Interviewer: What surface does this nanobody cover on its target, a bacterial DUF2255 family protein?

The target sequence is MEVVELHTQDEKGETVTTRLWIVDDEGYQYLRVGADGSGWFSRLQANGSFEMTRDGVTARYETVLRRDKSDRINDLMQVKYTWGDSLIGTLVGSREKSIPIELHPLS

The starting binder is QVQLQESGGGLVQAGGSLRLSCAVSGININTYYMYWYRQAPGKQRELVAIITSYGRKTYADSAKGRFTISRDNTKNTVYLQMDNLKPEDTAVYYCNADDIYGSYWGQGTQVTVSS

The predicted pose of the binder on its target:
Amino acid sequence: MEVVELHTQDEKGETVTTRLWIVDDEGYQYLRVGADGSGWFSRLQANGSFEMTRDGVTARYETVLRRDKSDRINDLMQVKYTWGDSLIGTLVGSREKSIPIELHPLS
Amino acid sequence: QVQLQESGGGLVQAGGSLRLSCAVSGININTYYMYWYRQAPGKQRELVAIITSYGRKTYADSAKGRFTISRDNTKNTVYLQMDNLKPEDTAVYYCNADDIYGSYWGQGTQVTVSS
């Protein structure tokens, strides 16, 4: 299963690495954040941009929230990371609360 | 009550310019991602430009080099400067504010570009 590494900086400037699921759609890469927020997203907002390592390649990105794509991105995540059993998908529940984070490359 | 009010739309000839404004009340935009979207008749709404709470700007390919998003936090207002307008830019333009805890939309302003 593909897991990417998100590299953000804390208040002291030290790197914090978070492992996240990722999907591709329409030429963009997407992560998810819970509607109550998370530590990595708070650090991302404070830093403005961040580095992500995918398949051994590290690049810098900025983000946009894409609430309008929540259903689409949650479906893509389910297909990529779940065995496709509809019962298992039901038990994983709550993904409607997740907000897609669209990644935009910085050169 | 949170309110986003777009203005500055209208009819303009191809090659011309317009400046859209989005005046916000009920929240302080300092901590919000601010967006311009547009929707032409019969098409899905599409992202045009983003300005983050920390001032970084991102544009859709169709807007790069012609449009500039900006914000004035002291006036609680976001702008979209549109230059070298083309007929395909004709749409209703919407302002959006989002901070993961809330998302707010304006009612839109019509931009019509004649050939």

Designer: It covers a patch of strands, with a neighbouring helix and loops. Every structure and binding effect we discuss is a computed prediction, not a measurement. Numbering runs sequentially along each chain, without an antibody scheme. Mutations are always in the binder, and each design is compared with the template, the best design so far.

Interviewer: Does p.Tyr33Leu make this a better binder?

Designer: No, a worse one, as predicted. Tyr33, in CDR1, hydrogen-bonds to target Thr63 and rests against target Val64. Leucine cannot make that bond, and the design has no reliable docking position.

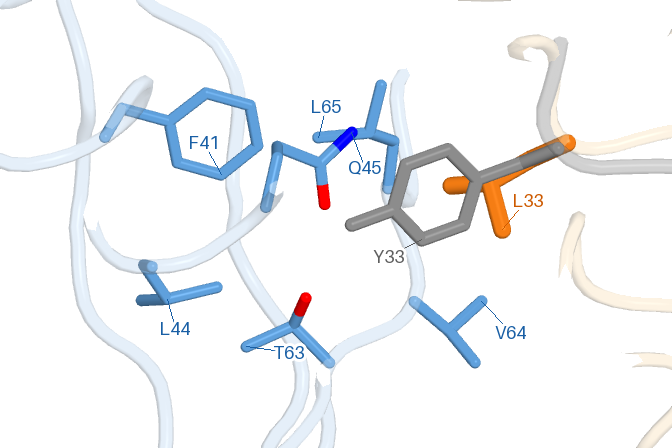
Binder p.Tyr33Leu near target Thr63 and Val64, with the old side chain gray, the new one orange and target residues blue. Each close-up shows one of several predicted models, with close polar atoms joined by dashes; some don't hold up in repeat predictions, and the text doesn't count them.

Interviewer: Does the design with p.Tyr33Asp, p.Lys57Arg and p.Asp98Val retain less affinity than the template?

Designer: Yes, it is predicted to retain less. Lys57, in CDR2, has no steady contact, but Asp98, in CDR3, forms a salt bridge with target Arg67, which valine cannot. The Tyr33 ring goes too. The placement is uncertain, and no single mutation can be blamed.

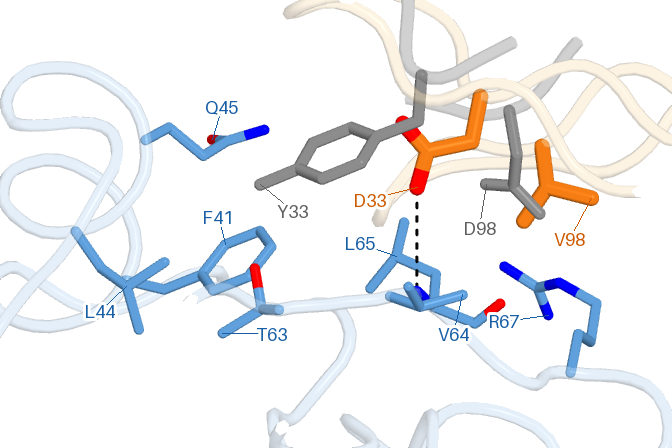
Binder p.Tyr33Asp and p.Asp98Val near target Thr63, Val64 and Arg67.

Interviewer: What is your estimate for p.Tyr33Phe, p.Tyr35Leu and p.Tyr54His together: do they strengthen, weaken or preserve binding?

Designer: They weaken it, by this estimate. Gone are the hydroxyls that bond Tyr33 to target Thr63 and Tyr35 to the backbone of target Leu65, while the CDR2 ring against target Gly48 changes. No dependable pose emerges to separate these effects.

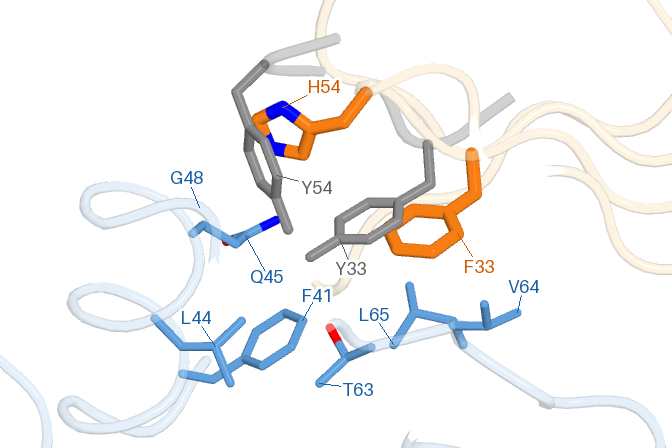
Binder p.Tyr33Phe and p.Tyr54His near target Gly48, Thr63 and Val64.

Interviewer: Does p.Tyr35Ser alone improve the binder?

Designer: No, the prediction is worse, with the docking unresolved. Serine keeps a hydroxyl at this CDR1 position, but is probably too short to reach the backbone of target Leu65.

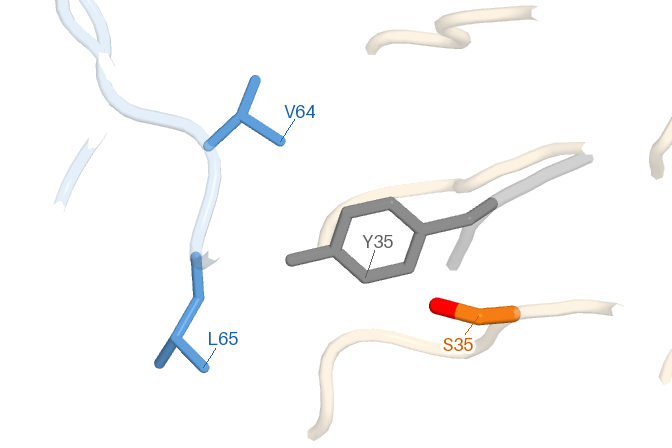
Binder p.Tyr35Ser near target Val64 and Leu65.

Interviewer: Is affinity lower with p.Tyr33Phe, p.Asp98Pro and p.Ser103Phe?

Designer: Yes, predicted affinity falls. The groups that bond to target Thr63 and Arg67 disappear, and a bulky ring replaces CDR3's Ser103 beside that arginine. Proline also constrains the loop. Any of these could explain why the binder finds no clear position.

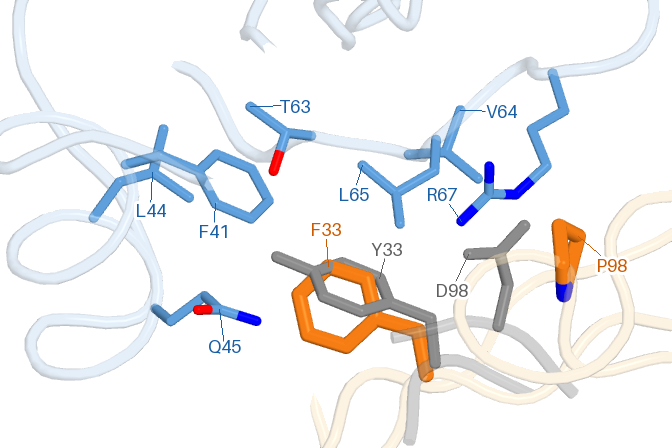
Binder p.Tyr33Phe and p.Asp98Pro, overlaid on the earlier pose, near target Thr63, Leu65 and Arg67.

Interviewer: Would you expect p.Tyr35Asp to strengthen, weaken or preserve binding?

Designer: To weaken it, by this estimate, and the pose is doubtful. Aspartate is short and normally cannot donate a hydrogen bond, so it seems a poor substitute for tyrosine at the backbone of target Leu65.

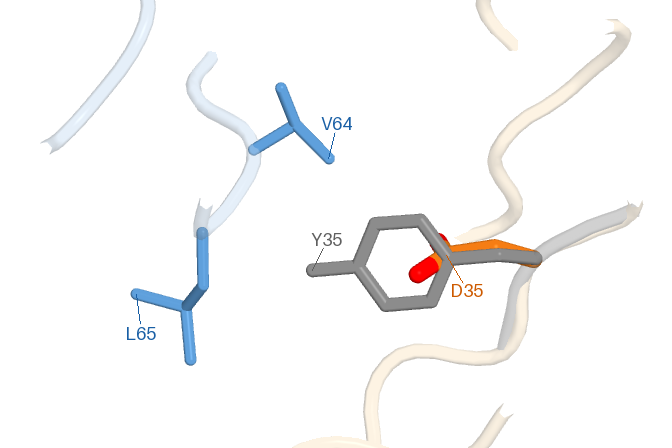
Binder p.Tyr35Asp, overlaid on the earlier pose, near target Val64 and Leu65.

Interviewer: Do p.Tyr35Arg, p.Thr58Ile and p.Asp98Ile make a better binder?

Designer: No, a worse one in the model. They change the partners of target Leu65, His104 and Arg67 at once. Adding a positive charge and removing a negative one may sit badly near that arginine, but there is no trustworthy arrangement to inspect.

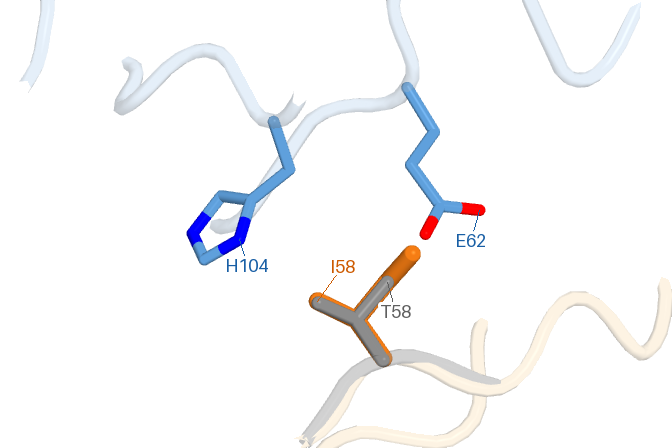
Binder p.Thr58Ile, overlaid on the earlier pose, near target Glu62 and His104.

Interviewer: Does the design with p.Ile50Met, p.Tyr54Pro and p.Asp99Met retain less affinity?

Designer: Yes, less is predicted. In CDR2, Ile50 leans on target Val64 and Tyr54 on target Gly48, while CDR3's Asp99 only grazes target Leu65. Proline could reshape CDR2, though the unsettled docking leaves the cause open.

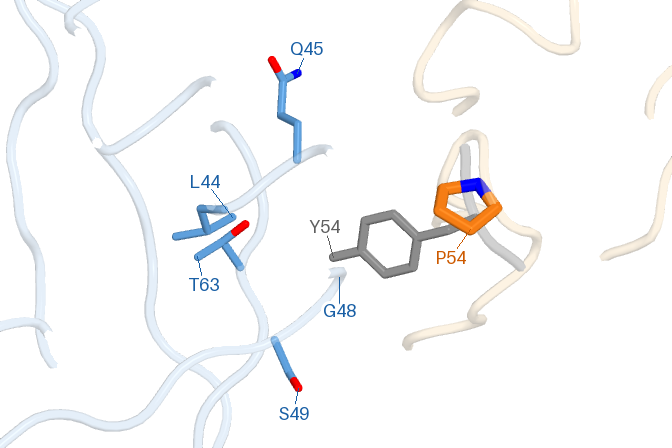
Binder p.Tyr54Pro near target Gln45, Gly48 and Thr63.

Interviewer: What is your estimate for p.Asp98Ile by itself?

Designer: Weaker binding, by this estimate, again without a convincing pose. Asp98 touches target Leu65 and pairs with target Arg67. Isoleucine offers nonpolar surface but no charge, which suggests that the salt bridge matters.

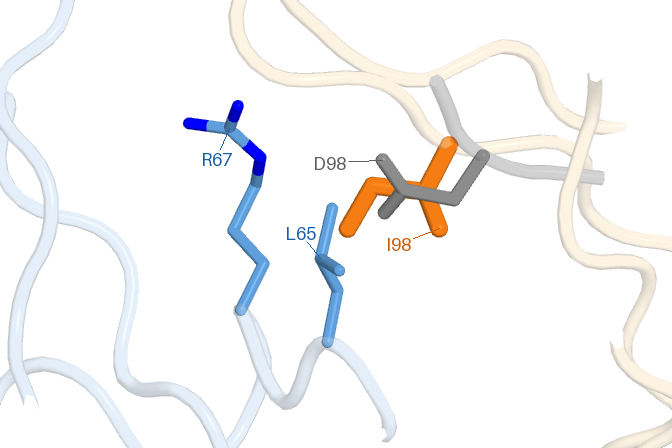
Binder p.Asp98Ile near target Leu65 and Arg67.

Interviewer: Does p.Asp99Asn make a better binder?

Designer: Yes, it is predicted to. Both residues merely brush target Leu65, although the binder's framework Tyr37 now meets target Asp68. Removing the charge while keeping the shape may help CDR3 settle, but the local contacts don't explain the gain. This becomes the template.

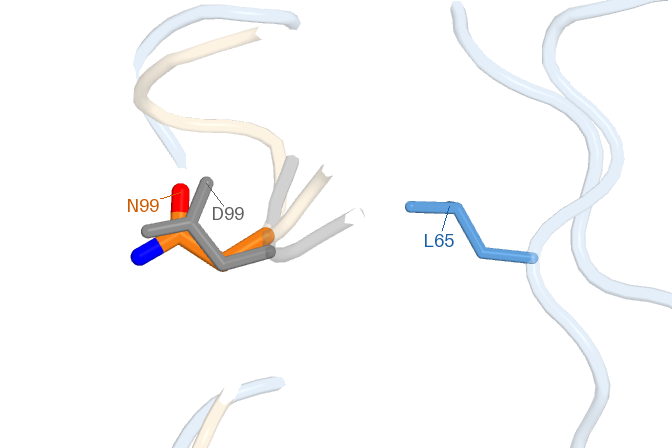
Binder p.Asp99Asn near target Leu65.

Interviewer: Does the p.Ile100Val design retain less affinity?

Designer: No, about the same is predicted. Either CDR3 residue nestles against target Val33, Phe41, Leu65 and Ile99, and the valine's backbone also hydrogen-bonds to target Arg67. This hydrophobic patch seems to accept both branched side chains. The template keeps isoleucine.

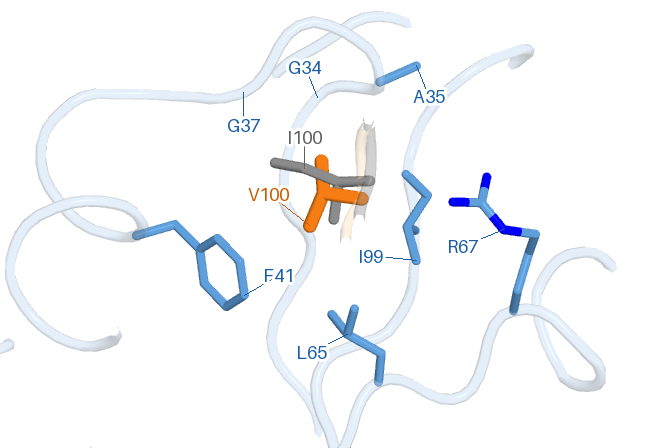
Binder p.Ile100Val near target Phe41, Leu65, Arg67 and Ile99.

Interviewer: Does p.Tyr54Phe strengthen, weaken or preserve binding?

Designer: It strengthens it, by this estimate. In the current template, Tyr54 touches target Glu62 and hydrogen-bonds to target Thr63. Phenylalanine gives those up and lies against target Gly48. Having no side chain, glycine lets a flat ring approach closely, which may outweigh the lost bonds. Phe54 is carried forward.

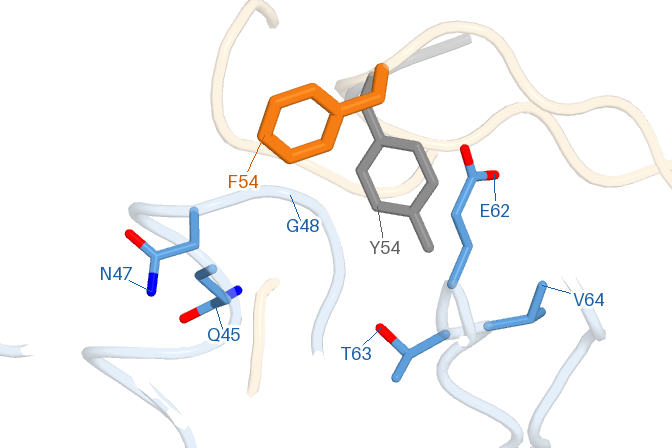
Binder p.Tyr54Phe near target Gly48, Glu62 and Thr63.

Interviewer: Is the binder better with p.Arg56Gln?

Designer: No, it is computed to be worse. Arg56, in CDR2, lies along target Glu62 and His104 and hydrogen-bonds to the histidine. Glutamine keeps only the Glu62 contact, and a new contact between binder Phe54 and target Gln45 doesn't compensate. A long, positive side chain probably suits this acidic neighbour better.

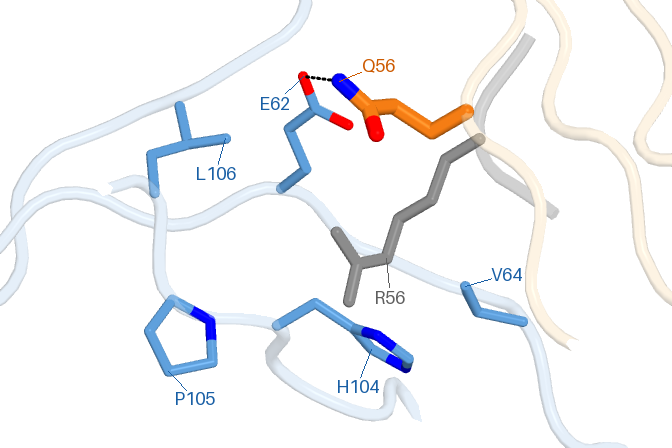
Binder p.Arg56Gln near target Glu62 and His104.

Interviewer: Does the design with p.Thr58Val, p.Ile100Val and p.Ser103Asn retain less affinity?

Designer: No, it is predicted to hold far more. Val58 meets target His104 and Asn103 meets target Arg67, where their predecessors hardly made contact. Val100 keeps the hydrophobic patch and adds its backbone bond to target Arg67. Binder Tyr33 gains contact with target Thr63, although binder Arg56 loses its bond to target His104.

Since Val100 alone made little difference, the closer fit at 58 or 103 may be responsible, but neither is isolated. All three enter the template.

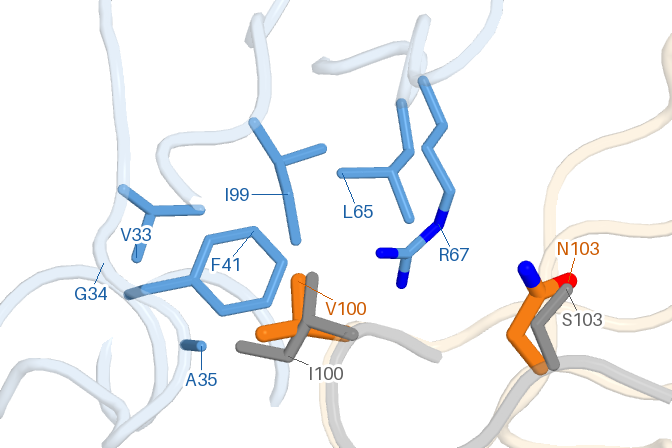
Binder p.Ile100Val and p.Ser103Asn near target Phe41, Leu65, Arg67 and Ile99.

Interviewer: What is your estimate for p.Asn28Ser, p.Tyr33Thr and p.Arg56Lys together?

Designer: Stronger binding, by this estimate. Position 28, in CDR1, has no steady contact either way. Thr33 gives up tyrosine's bond to target Thr63 and only skims target Leu65. Lys56 keeps the salt bridge that arginine makes with target Glu62 in this template, and the contact with target His104, but loses a bond to the backbone of target Pro105.

Meanwhile binder Ile50 reaches target Arg66, and binder Thr52 and Val58 reach target Val64. Perhaps a smaller residue at 33 lets CDR2 move closer, though the credit cannot be divided. Tyr33 is evidently dispensable in this setting, and all three mutations are kept.

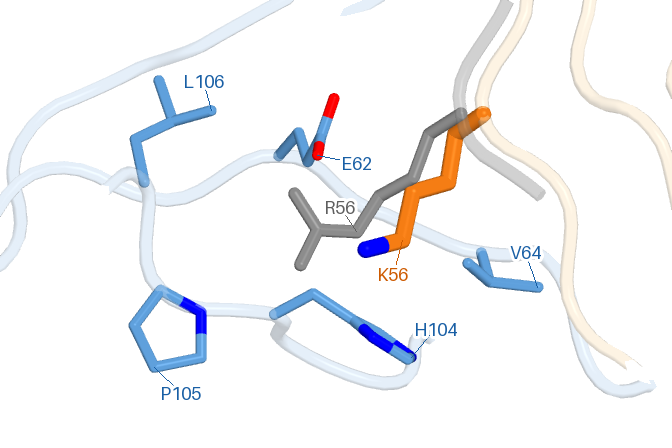
Binder p.Arg56Lys near target Glu62, His104 and Pro105.

Interviewer: Does p.Asn99Ser make a better binder?

Designer: No, a far worse one, as predicted. Both residues touch the target only lightly. However, neighbouring Val100 loses its contacts with target Ala35 and Leu65 and its backbone bond to target Arg67, while binder Asp98 gains contact with that arginine. I infer that Asn99 helps hold CDR3 in shape. It stays.

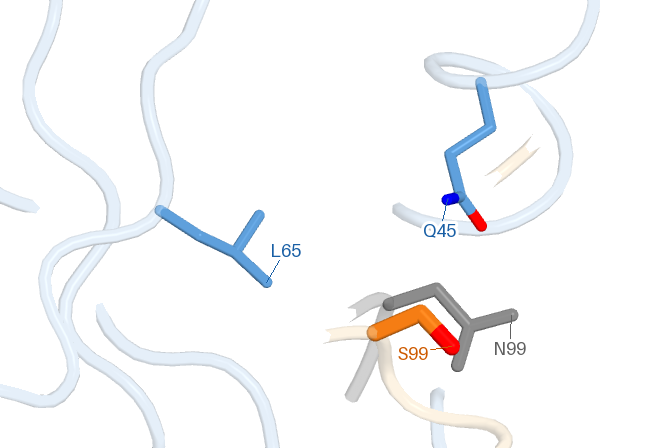
Binder p.Asn99Ser near target Gln45 and Leu65.

Interviewer: Does p.Tyr35Arg on its own leave less affinity?

Designer: Yes, far less is predicted. Arginine still hydrogen-bonds to the backbone of target Leu65, but brings its positive charge close to target Arg67. Repulsion is a likely cause, so keeping the bond is not enough.

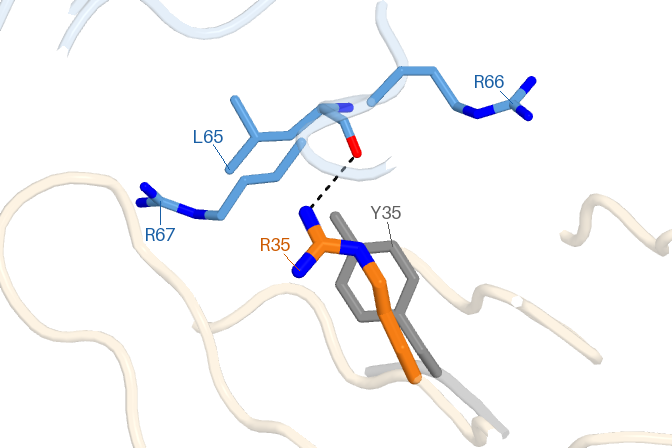
Binder p.Tyr35Arg near target Leu65, Arg66 and Arg67.

Interviewer: Do p.Ile50Leu, p.Thr52Tyr and p.Asp98Asn strengthen, weaken or preserve binding?

Designer: They weaken it greatly, by this estimate, leaving no credible pose. Ile50 and Thr52 both sit against target Val64, where different branching and a large ring might crowd the fit. Asn98 also lacks the charge to pair with target Arg67. Their shares in the loss are unknown.

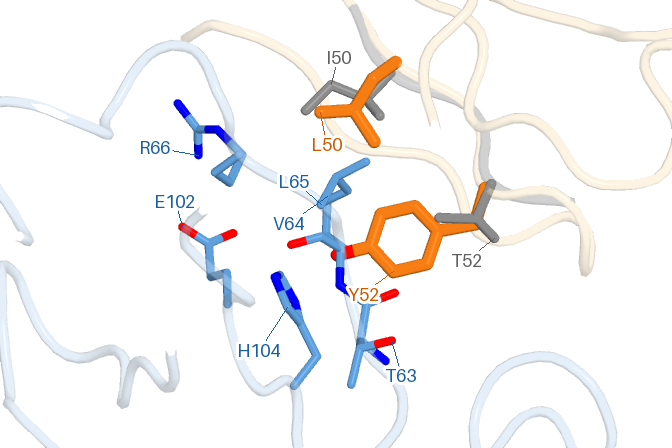
Binder p.Thr52Tyr and p.Ile50Leu, overlaid on the earlier pose, near target Val64 and Arg66.

Interviewer: Does going back with p.Val100Ile make a better binder?

Designer: No, the prediction is about the same. Isoleucine touches target Val33 instead of Ala35, keeping the rest of the patch and the backbone bond to target Arg67. Binder Tyr101 loses its hydrogen bond to target Ser42. Valine stays in the template.

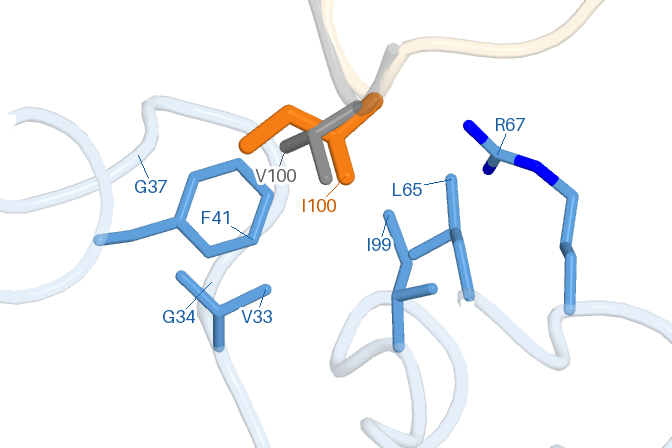
Binder p.Val100Ile near target Val33, Phe41, Leu65 and Arg67.

Interviewer: Which design is best overall?

Designer: The one carrying p.Asn28Ser, p.Tyr33Thr, p.Tyr54Phe, p.Arg56Lys, p.Thr58Val, p.Asp99Asn, p.Ile100Val and p.Ser103Asn. It is predicted to bind far better than the start, with a confidently modelled interface.

Its sequence is QVQLQESGGGLVQAGGSLRLSCAVSGISINTYTMYWYRQAPGKQRELVAIITSFGKKVYADSAKGRFTISRDNTKNTVYLQMDNLKPEDTAVYYCNADNVYGNYWGQGTQVTVSS

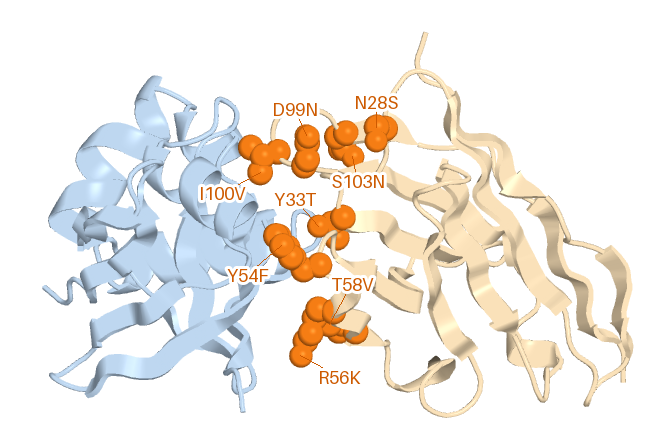
The whole final complex, with the target pale blue, the binder pale orange and side chains that differ from the start as orange spheres.

Interviewer: So what does this target want from a binder?

Designer: The predictions favor a close fit along the target's stretch from Glu62 to Asp68. On the binder, that means Tyr35 bonding to the backbone of target Leu65, Asp98 pairing with target Arg67, and a long, positive residue at 56 beside target Glu62. Binder Ile50, Thr52 and Val58 surround target Val64, and binder Asn103 rests against target Arg67, though none of these is tested alone.

They also favor valine or isoleucine at 100 against target Phe41, Leu65 and Ile99, phenylalanine at 54 over target Gly48, and asparagine at 99, apparently to support CDR3. They argue against short or charged residues at 35, losing the charge at 56 or 98, and serine at 99, where even a lightly touching residue appears to matter.